# Antibody Fv substitutions against a GYD domain-containing protein

The binder covered a mostly helical surface of a GYD domain-containing protein from a Paracoccaceae bacterium, together with adjoining loops and a short stretch of strand. All structures and binding outcomes here were computed predictions, and none was measured experimentally.

Target sequence: MKTYIVYGRSNSEYASGMVSKPQNRIDVVKPMLDQFNIKIREFLFTSSESFNFFSIVEAENDSDVEALSAVVFSSGTWDSMHWSRAYDSQEYKKIYEKAHDGVNSYVTSMQLAGDG

Starting antibody Fv: VH: EVQLVQSGAEVKKPGASVKVSCKASGFTSTLYIIHWVRQRPGQGLEWIGWIYVKSLVTMFDPKFQGKARITVDASISTAYLELSRLRSDDTAVYYCSRDNLKYWGQGTLVTVSS VL: AVVMTQTPLSLPVTLGQPASISCKSSQSLLDFKGMDLLNWFQQRPGQSPKRLIYLADQRDSGVPDRFSGSGSGTDFTLKISRVEAEDLGVYYCWQSAFAVHTFGQGTKLEIK

Here is the predicted structure of the unmutated complex.
Amino acid sequence: MKTYIVYGRSNSEYASGMVSKPQNRIDVVKPMLDQFNIKIREFLFTSSESFNFFSIVEAENDSDVEALSAVVFSSGTWDSMHWSRAYDSQEYKKIYEKAHDGVNSYVTSMQLAGDG
Amino acid sequence: EVQLVQSGAEVKKPGASVKVSCKASGFTSTLYIIHWVRQRPGQGLEWIGWIYVKSLVTMFDPKFQGKARITVDASISTAYLELSRLRSDDTAVYYCSRDNLKYWGQGTLVTVSS
Amino acid sequence: AVVMTQTPLSLPVTLGQPASISCKSSQSLLDFKGMDLLNWFQQRPGQSPKRLIYLADQRDSGVPDRFSGSGSGTDFTLKISRVEAEDLGVYYCWQSAFAVHTFGQGTKLEIK
């Protein structure tokens, strides 16, 4: 299971509707998430200029998150919908260990070219 | 002034294919869904499918699965509906629409006759 | 797929009188924030459809006040308080709550 962030901004039509009928029904998304084999860790609303919805989800494949994002956007209530792969601190360390190994190979290649 | 302009009317024989275009102009958003909708003579609206232009993910009503194909050429802001193995009951006006069906093309008549 | 059932399919009216059209869905159209993803459209003869109502009860810009939407979950109503000649045509409900979107059968509003 990999970690992803999914975030977006609901459109002005939706915002007008929410002021008229404030509600919350997080349980409604569960069947859709199960269909994509996606597990929710966090589900948050915010007042940022760029987005007003933010979530952290787990999925096995990037393609499942892409498909989920398209289906969610297709409801017509969003101005934007984005996702990104995310890493916890241990995963992030492993990424930089790979970069460290690559630097060593790069330095070695430059040293060999300079000796030639 | 946002606008959706569709290609002109088509006359086809049974078994042929047709490709209808829908060109968007005046829109500022680059994240959108294009829908295709069919209306047979004297009948109601039938939703065919959508394409999400960011990822090219598509969705179709099951009755059009394998019959319809939706594509986009983002460089010219144009979506396409392709219908294969046309039958006489595919005779209809085909509409494109966007932004949760707020904006509609003018419709394209496809006539399938022998 | 979600089935949208409109009643009546034909609605004869007298100009100046109210009209009411029902739309029922086979499944709840409420989203995770409790908004109903139900829309109403008008199609005048020979024209493309026009969106009237979104989110079950919000009028689109330029839509006259005599049109109103109501309902929630599975049962929805479009009302015209006083029918005018320009209101004649066919009305459709449409849901975008599910990946496969569906229209109702349409209701033809015609002079009695």
């Amino acid at each position: 299971m990999k970690t992803y962030i999914v975030y977006g901004r609901s459109n002005s039509e939706y915002a007008s509707g929410m002021v008229s009928k404030p509600q919350n029904r997080i349980d409604v998304v569960k069947p859709m998430l199960d269909q994509f084999n996606i597990k929710i860790r966090e589900f948050l609303f915010t007042s940022s200029e760029s987005f007003n919805f933010f979530s952290i989800v787990e999925a096995e494949n990037d393609s499942d998150v892409e498909a989920l994002s398209a289906v969610v956007f297709s409801s017509g209530t969003w101005d934007s919908m984005h996702w990104s792969r995310a890493y916890d601190s241990q995963e992030y360390k492993k990424i930089y260990e790979k970069a460290h190994d690559g630097v060593n190979s790069y330095v070695t290649s430059m040293q060999l070219a300079g000796d030639g | 002034e946002v606008q959706l302009v569709q290609s002109g009317a088509e006359v086809k024989k049974p078994g042929a294919s047709v490709k209808v275009s829908c060109k968007a102009s005046g829109f500022t958003s680059t994240l959108y869904i294009i829908h295709w909708v069919r209306q047979r003579p004297g009948q109601g609206l039938e939703w065919i499918g959508w394409i999400y232009v960011k990822s090219l993910v598509t969705m179709f009503d099951p009755k059009f699965q394998g019959k319809a194909r939706i594509t986009v050429d983002a460089s010219i802001s144009t979506a396409y509906l392709e219908l294969s193995r046309l039958r006489s009951d595919d005779t209809a006006v085909y509409y494109c629409s966007r932004d949760n069906l707020k904006y509609w093309g003018q419709g394209t008549l496809v006539t399938v006759s022998s | 797929a979600v089935v949208m059932t409109q009643t009546p399919l034909s609605l004869p009216v007298t100009l100046g009188q109210p009209a009411s059209i029902s739309c029922k869905s086979s499944q709840s159209l409420l989203d995770f924030k409790g908004m109903d993803l139900l829309n109403w459209f008008q199609q005048r003869p020979g024209q493309s459809p026009k969106r009237l109502i979104y989110l079950a009860d919000q009028r689109d810009s330029g839509v006259p006040d005599r049109f109103s939407g109501s309902g929630s979950g599975t049962d929805f109503t479009l009302k015209i308080s006083r029918v005018e000649a320009e209101d004649l045509g066919v009305y459709y409900c449409w849901q975008s709550a599910f990946a496969v979107h569906t229209f109702g059968q349409g209701t033809k509003l015609e002079i009695k």

Heavy- and light-chain residues carry the prefixes H: and L:, and target residues carry none. Numbering is sequential along each chain. Each mutant was compared with the parent sequence, meaning the best design at that point.

In the starting model, the heavy chain lay against the helix running from E66 to S75 and the strand beyond it. CDR-L3 met the end of that helix, while CDR-L1 and CDR-L2 covered the region around E13, Y14 and K21.

## Mutant 1: L:Q58→L

L:Q58→L left the ranking essentially unchanged, and the parent sequence was kept. The CDR-L2 glutamine had only grazed S16, G17 and S20, whereas leucine packed against S16. A little nonpolar contact with this small, polar patch apparently offered no advantage.

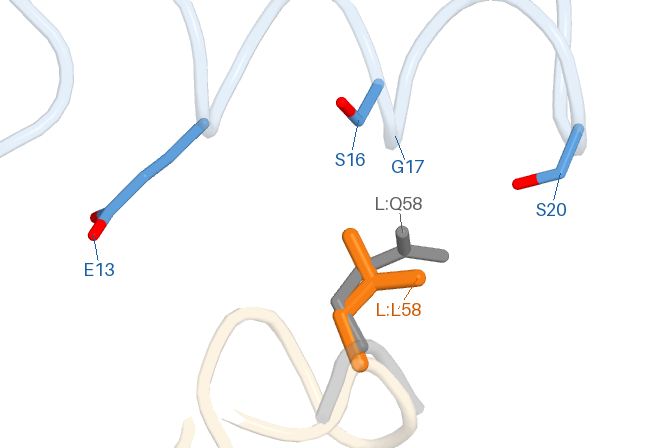
L:Q58→L near E13, S16, G17 and S20, with the old side chain in gray, the new one in orange and target residues in blue. Here and below, any dashes link polar atoms that lie close in one sampled model; the text follows the consensus of the predictions, so the two can differ.

## Mutant 2: L:D31→S and L:L55→D

L:D31→S with L:L55→D was strongly disfavored by the calculation. In the parent sequence, L:D31 of CDR-L1 hydrogen-bonded to Y14 and packed against it, and L:L55 of CDR-L2 lay on the same tyrosine. The mutant could not be placed reliably on the target. Serine may have been too short to reach Y14, and aspartate replaced nonpolar packing with a negative charge near E13, but the two effects could not be separated.

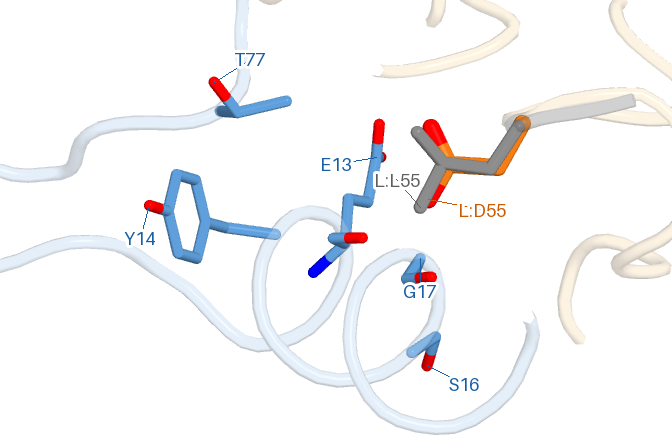
L:L55→D with E13, Y14, S16, G17 and T77.

## Mutant 3: H:Y52→K and H:K102→R

Combining H:Y52→K with H:K102→R lowered the predicted affinity. The CDR-H2 tyrosine had rested on A70 and F73, while the CDR-H3 lysine had only brushed E13. No dependable bound model emerged. Exchanging an aromatic ring for a flexible, charged chain on a hydrophobic patch seemed the likelier cause, although the arginine was not tested alone.

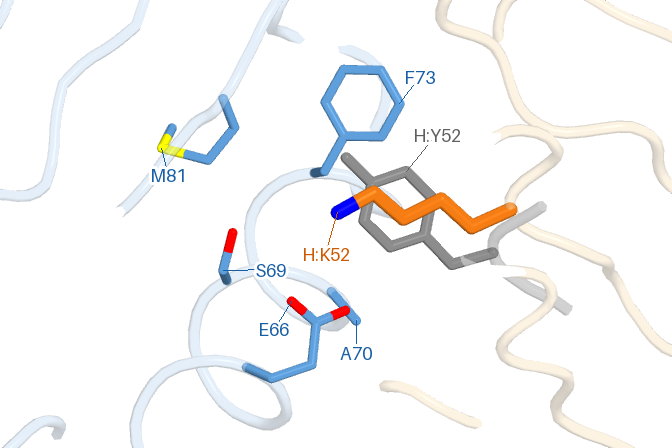
H:Y52→K with E66, S69, A70, F73 and M81.

## Mutant 4: L:S96→Y

The L:S96→Y mutant ranked far worse. This CDR-L3 serine had sat against S75 and hydrogen-bonded to its backbone. With tyrosine, the binding orientation became uncertain. A hydroxyl that reaches the backbone from so short a side chain implies close spacing, probably with no room for a ring.

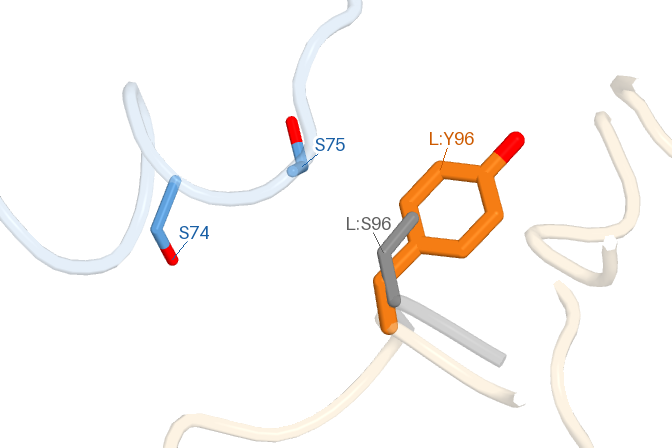
L:S96→Y with S74 and S75.

## Mutant 5: H:S55→H and L:L37→T

With H:S55→H and L:L37→T, the Fv was predicted to bind worse. H:S55 in CDR-H2 had packed against E66, and L:L37 in CDR-L1 had made only glancing contact with S75 and T77. The resulting model was too uncertain to read new contacts from. Histidine may have crowded E66, or the smaller threonine may have supported its loop less well.

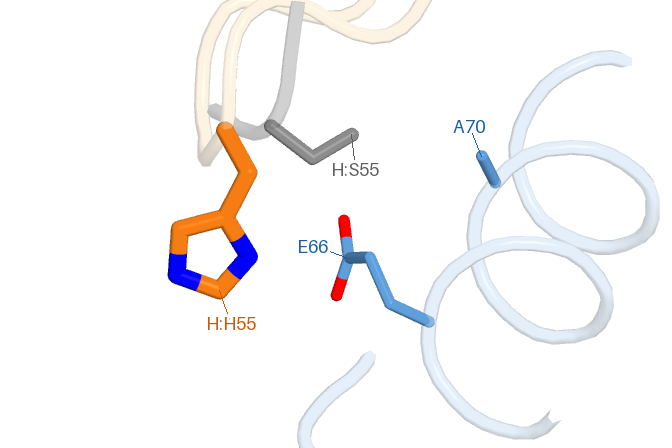
H:S55→H with E66 and A70.

## Mutant 6: H:L31→F and L:L30→F

H:L31→F together with L:L30→F ranked better, and this mutant became the parent sequence. In CDR-H1, phenylalanine kept the leucine's contacts with F73 and S80 and extended to H82. In CDR-L1, L:L30 had scarcely reached R25 and V28, whereas L:F30 packed on V28. Each larger ring plausibly covered surface that leucine had left open, though neither could be credited alone.

The surroundings also shifted. L:F32 gained packing on P31 and a backbone-to-backbone hydrogen bond with M32, and H:S55 formed a hydrogen bond to E66. Meanwhile L:D31 lost its hold on Y14, and H:W50 left V71. CDR-L1 thus appeared to have settled into a different position.

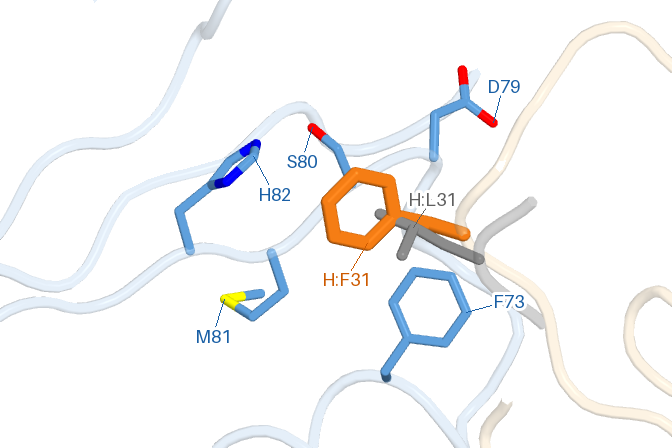
H:L31→F with F73, D79, S80, M81 and H82.

## Mutant 7: L:M35→I

With L:M35→I, predicted affinity fell sharply. The CDR-L1 methionine had packed against Y14 and R25, and the isoleucine mutant gave no trustworthy complex. Both residues are hydrophobic, but isoleucine branches next to the backbone, which may have hindered the loop shape that flexible methionine allowed.

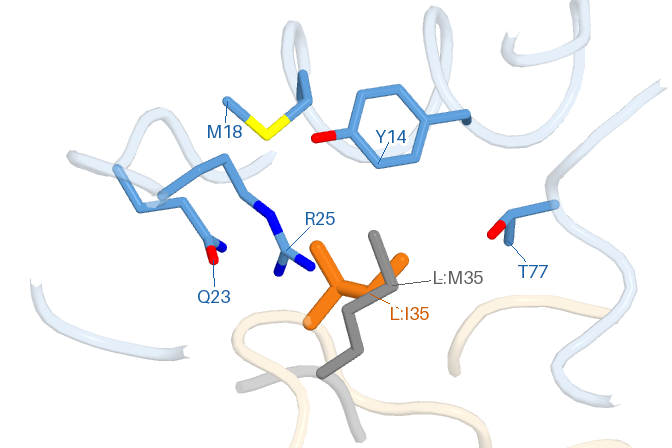
L:M35→I with Y14, M18, Q23, R25 and T77.

## Mutant 8: H:F31→V and L:K33→E

The pair H:F31→V and L:K33→E was disfavored by the calculation. Valine retained F73 but no longer reached S80 or H82. In the parent sequence, L:K33 of CDR-L1 packed on M32 and V71 and hydrogen-bonded to S74 and the V71 backbone. Glutamate kept the M32 contact and a backbone hydrogen bond to R25, but left V71 and bonded to S75 in place of S74.

L:F30 also lost V28, and L:F32 lost P31 and its backbone bond with M32. New contacts from L:M35 to M18 and T77, and from L:S96 to the S75 backbone, evidently did not compensate. Reduced packing at either substituted site could have been responsible.

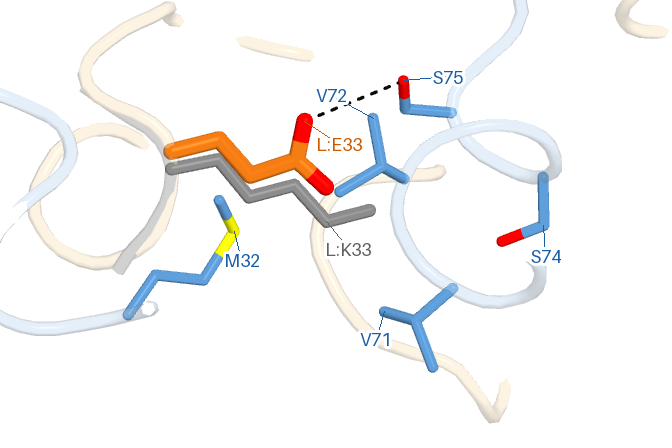
L:K33→E with M32, V71, V72, S74 and S75.

## Mutant 9: H:I33→H and L:G34→I

H:I33→H combined with L:G34→I was predicted to bind much worse. H:I33 in CDR-H1 had packed on F73 and S74, and the backbone of L:G34 in CDR-L1 had hydrogen-bonded to Q23 and R25. The mutant found no convincing placement. Glycine permits turns and close approaches that isoleucine cannot easily match, and polar histidine may have suited F73 poorly, so either substitution was a plausible cause.

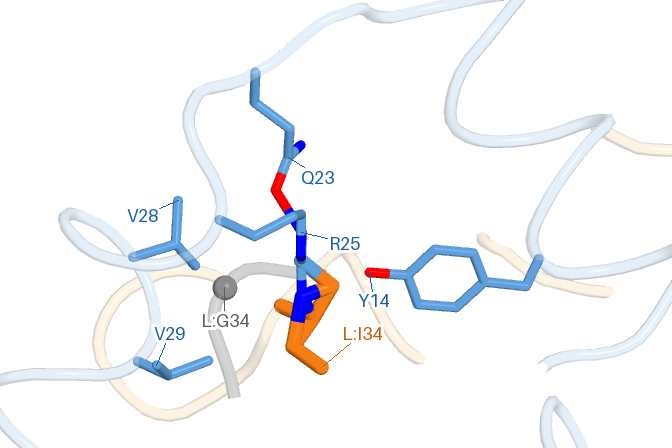
L:G34→I with Y14, Q23, R25, V28 and V29.

## Mutant 10: L:D60→R

L:D60→R raised the predicted affinity and was carried forward. The CDR-L2 aspartate had placed a negative charge close to E13. Arginine made no persistent contact with the target, so the gain probably reflected relief of repulsion, with no new salt bridge needed. It came despite the loss of the hydrogen bond from L:K33 to S74 and the salt bridge from L:D36 to K21.

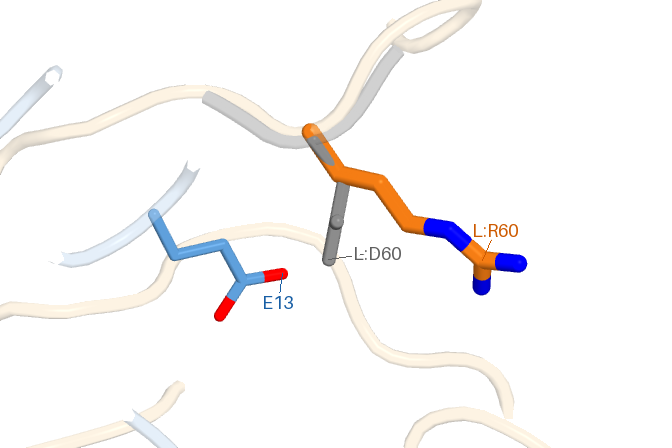
L:D60→R with E13.

## Mutant 11: L:M35→I

Made on the parent sequence now carrying L:R60, L:M35→I again ranked far worse. Where methionine had packed on Y14 and R25, isoleucine only skimmed M18, Q23, R25 and T77. L:F30 lost V28, and L:F32 lost both P31 and its backbone bond with M32, suggesting that the disturbance spread along CDR-L1.

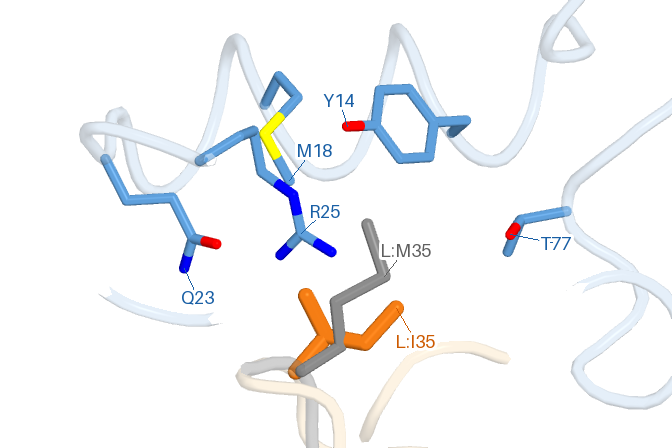
L:M35→I with Y14, M18, Q23, R25 and T77.

## Mutant 12: H:I33→L and L:K33→M

H:I33→L with L:K33→M was favored by the calculation, and both entered the parent sequence. Leucine packed on F73 and S74 as isoleucine had. Methionine gave up the lysine's hydrogen bond to the V71 backbone, kept the backbone bond to R25 and the packing on M32 and V71, and added S75. L:F32 traded P31 for V71, while L:S96 regained its packing and hydrogen bond at S75.

An uncharged chain of similar length plausibly fitted between M32 and V71 without the cost of burying an amine. The leucine's share of the gain remained unknown.

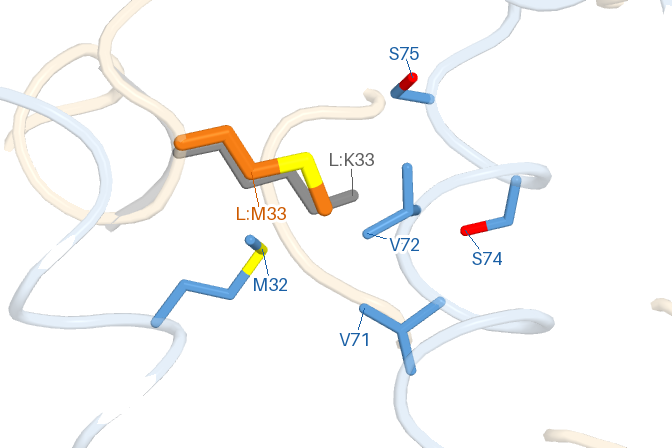
L:K33→M with M32, V71, V72, S74 and S75.

## Mutant 13: L:F32→Y

After L:F32→Y, predicted affinity was about the same, so phenylalanine stayed. Tyrosine preserved the packing on M32, Q35 and V71 and the backbone bond with M32, and added a hydrogen bond to Q35. Elsewhere, H:S55 lost its bond to E66. That loss may have offset the gain, or the new bond may simply have replaced one to water.

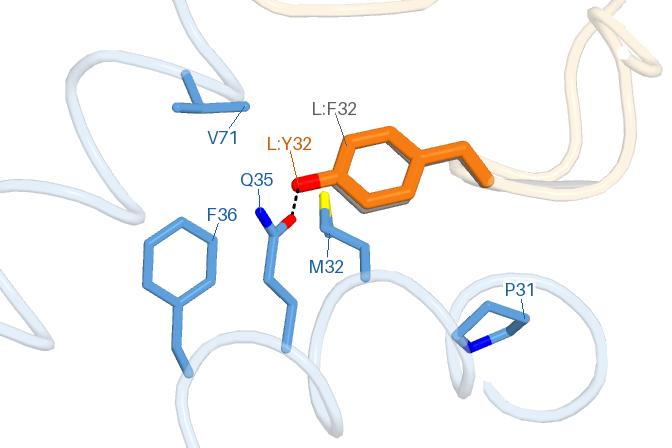
L:F32→Y with P31, M32, Q35, F36 and V71.

## Mutant 14: H:T30→R and L:M35→I

The mutant carrying H:T30→R and L:M35→I ranked worse. Neither threonine nor arginine at this CDR-H1 position made lasting target contact. Isoleucine kept Y14 and R25 this time and added M18, so its own contacts did not explain the result. However, the backbone bond between L:F32 and M32 disappeared, as did the contact of H:W50 with A70 and the bond from H:K54 to the M81 backbone.

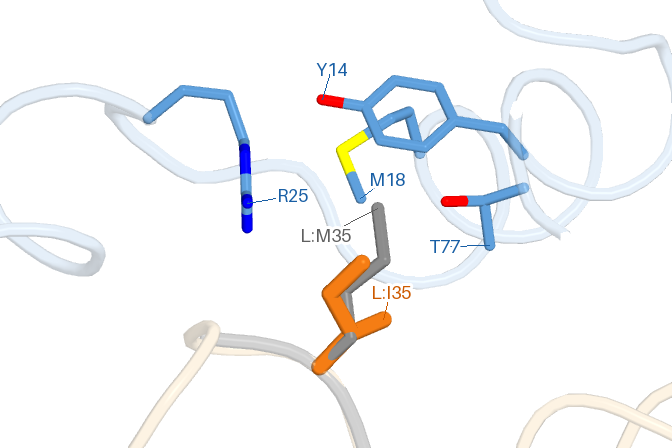
L:M35→I with Y14, M18, R25 and T77.

## Mutant 15: L:F32→Y and L:M35→I

L:F32→Y paired with L:M35→I gave a lower predicted affinity, and the parent sequence was retained. Tyrosine packed on M32 and Q35 and hydrogen-bonded to Q35, but lacked the phenylalanine's V71 contact and backbone bond with M32. Isoleucine added M18 to the methionine's Y14 and R25 contacts, while H:K54 again lost M81. Because tyrosine alone had been neutral, isoleucine was the likely cause, perhaps by shifting the loop even when it packed well itself.

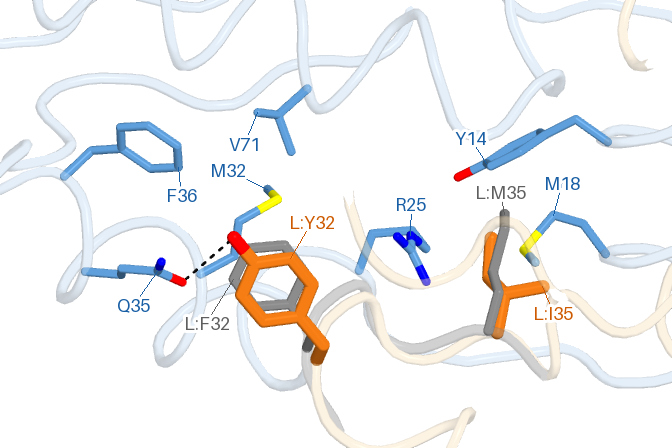
L:F32→Y and L:M35→I with Y14, M18, R25, M32, Q35, F36 and V71.

## Final design

The best design was mutant 12, which carried H:L31→F, H:I33→L, L:L30→F, L:K33→M and L:D60→R. It ranked far better than the starting Fv, and its interface was modelled with confidence.

Final sequence: VH: EVQLVQSGAEVKKPGASVKVSCKASGFTSTFYLIHWVRQRPGQGLEWIGWIYVKSLVTMFDPKFQGKARITVDASISTAYLELSRLRSDDTAVYYCSRDNLKYWGQGTLVTVSS VL: AVVMTQTPLSLPVTLGQPASISCKSSQSLFDFMGMDLLNWFQQRPGQSPKRLIYLADQRRSGVPDRFSGSGSGTDFTLKISRVEAEDLGVYYCWQSAFAVHTFGQGTKLEIK

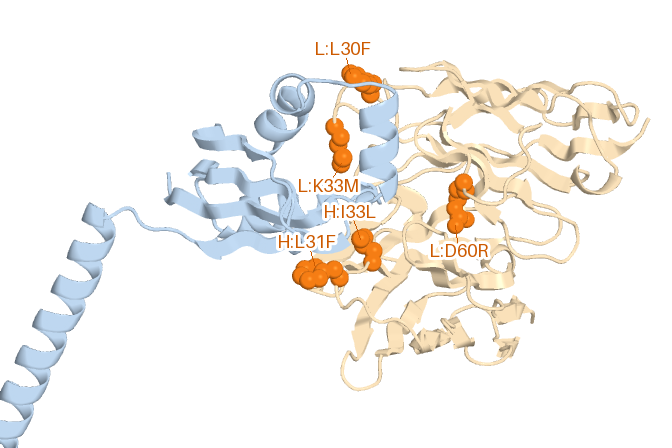
The final complex, with the target in pale blue, the binder in pale orange and side chains that differ from the start as orange spheres.

## What the predictions favored on this target

The predictions favored aromatic and aliphatic packing along the helix bearing A70, F73 and S74. H:F31, H:L33, H:W50 and H:Y52 supplied it, with H:F31 reaching onward to H82. On the light chain, an aromatic ring at L:32 and methionine at L:33 covered M32 and V71. Small residues were retained at close approaches: L:G34 by Q23 and R25, H:S55 by E66, and especially L:S96 by S75. Salt bridges from L:R51 to E13 and from L:D57 to K21 were present in both the starting and final designs.

The clearest things to avoid, each isolated by a single substitution, were a negative charge at L:60 near E13, a bulky ring at L:96, and branched isoleucine in place of L:M35. Paired substitutions also argued, less firmly, against shrinking H:F31, enlarging L:G34, or putting charged or polar residues on the hydrophobic contacts. Extra contacts with S16 or Q35 brought no predicted benefit, whereas keeping CDR-L1 seated, with its backbone hydrogen bonds intact, appeared to matter more.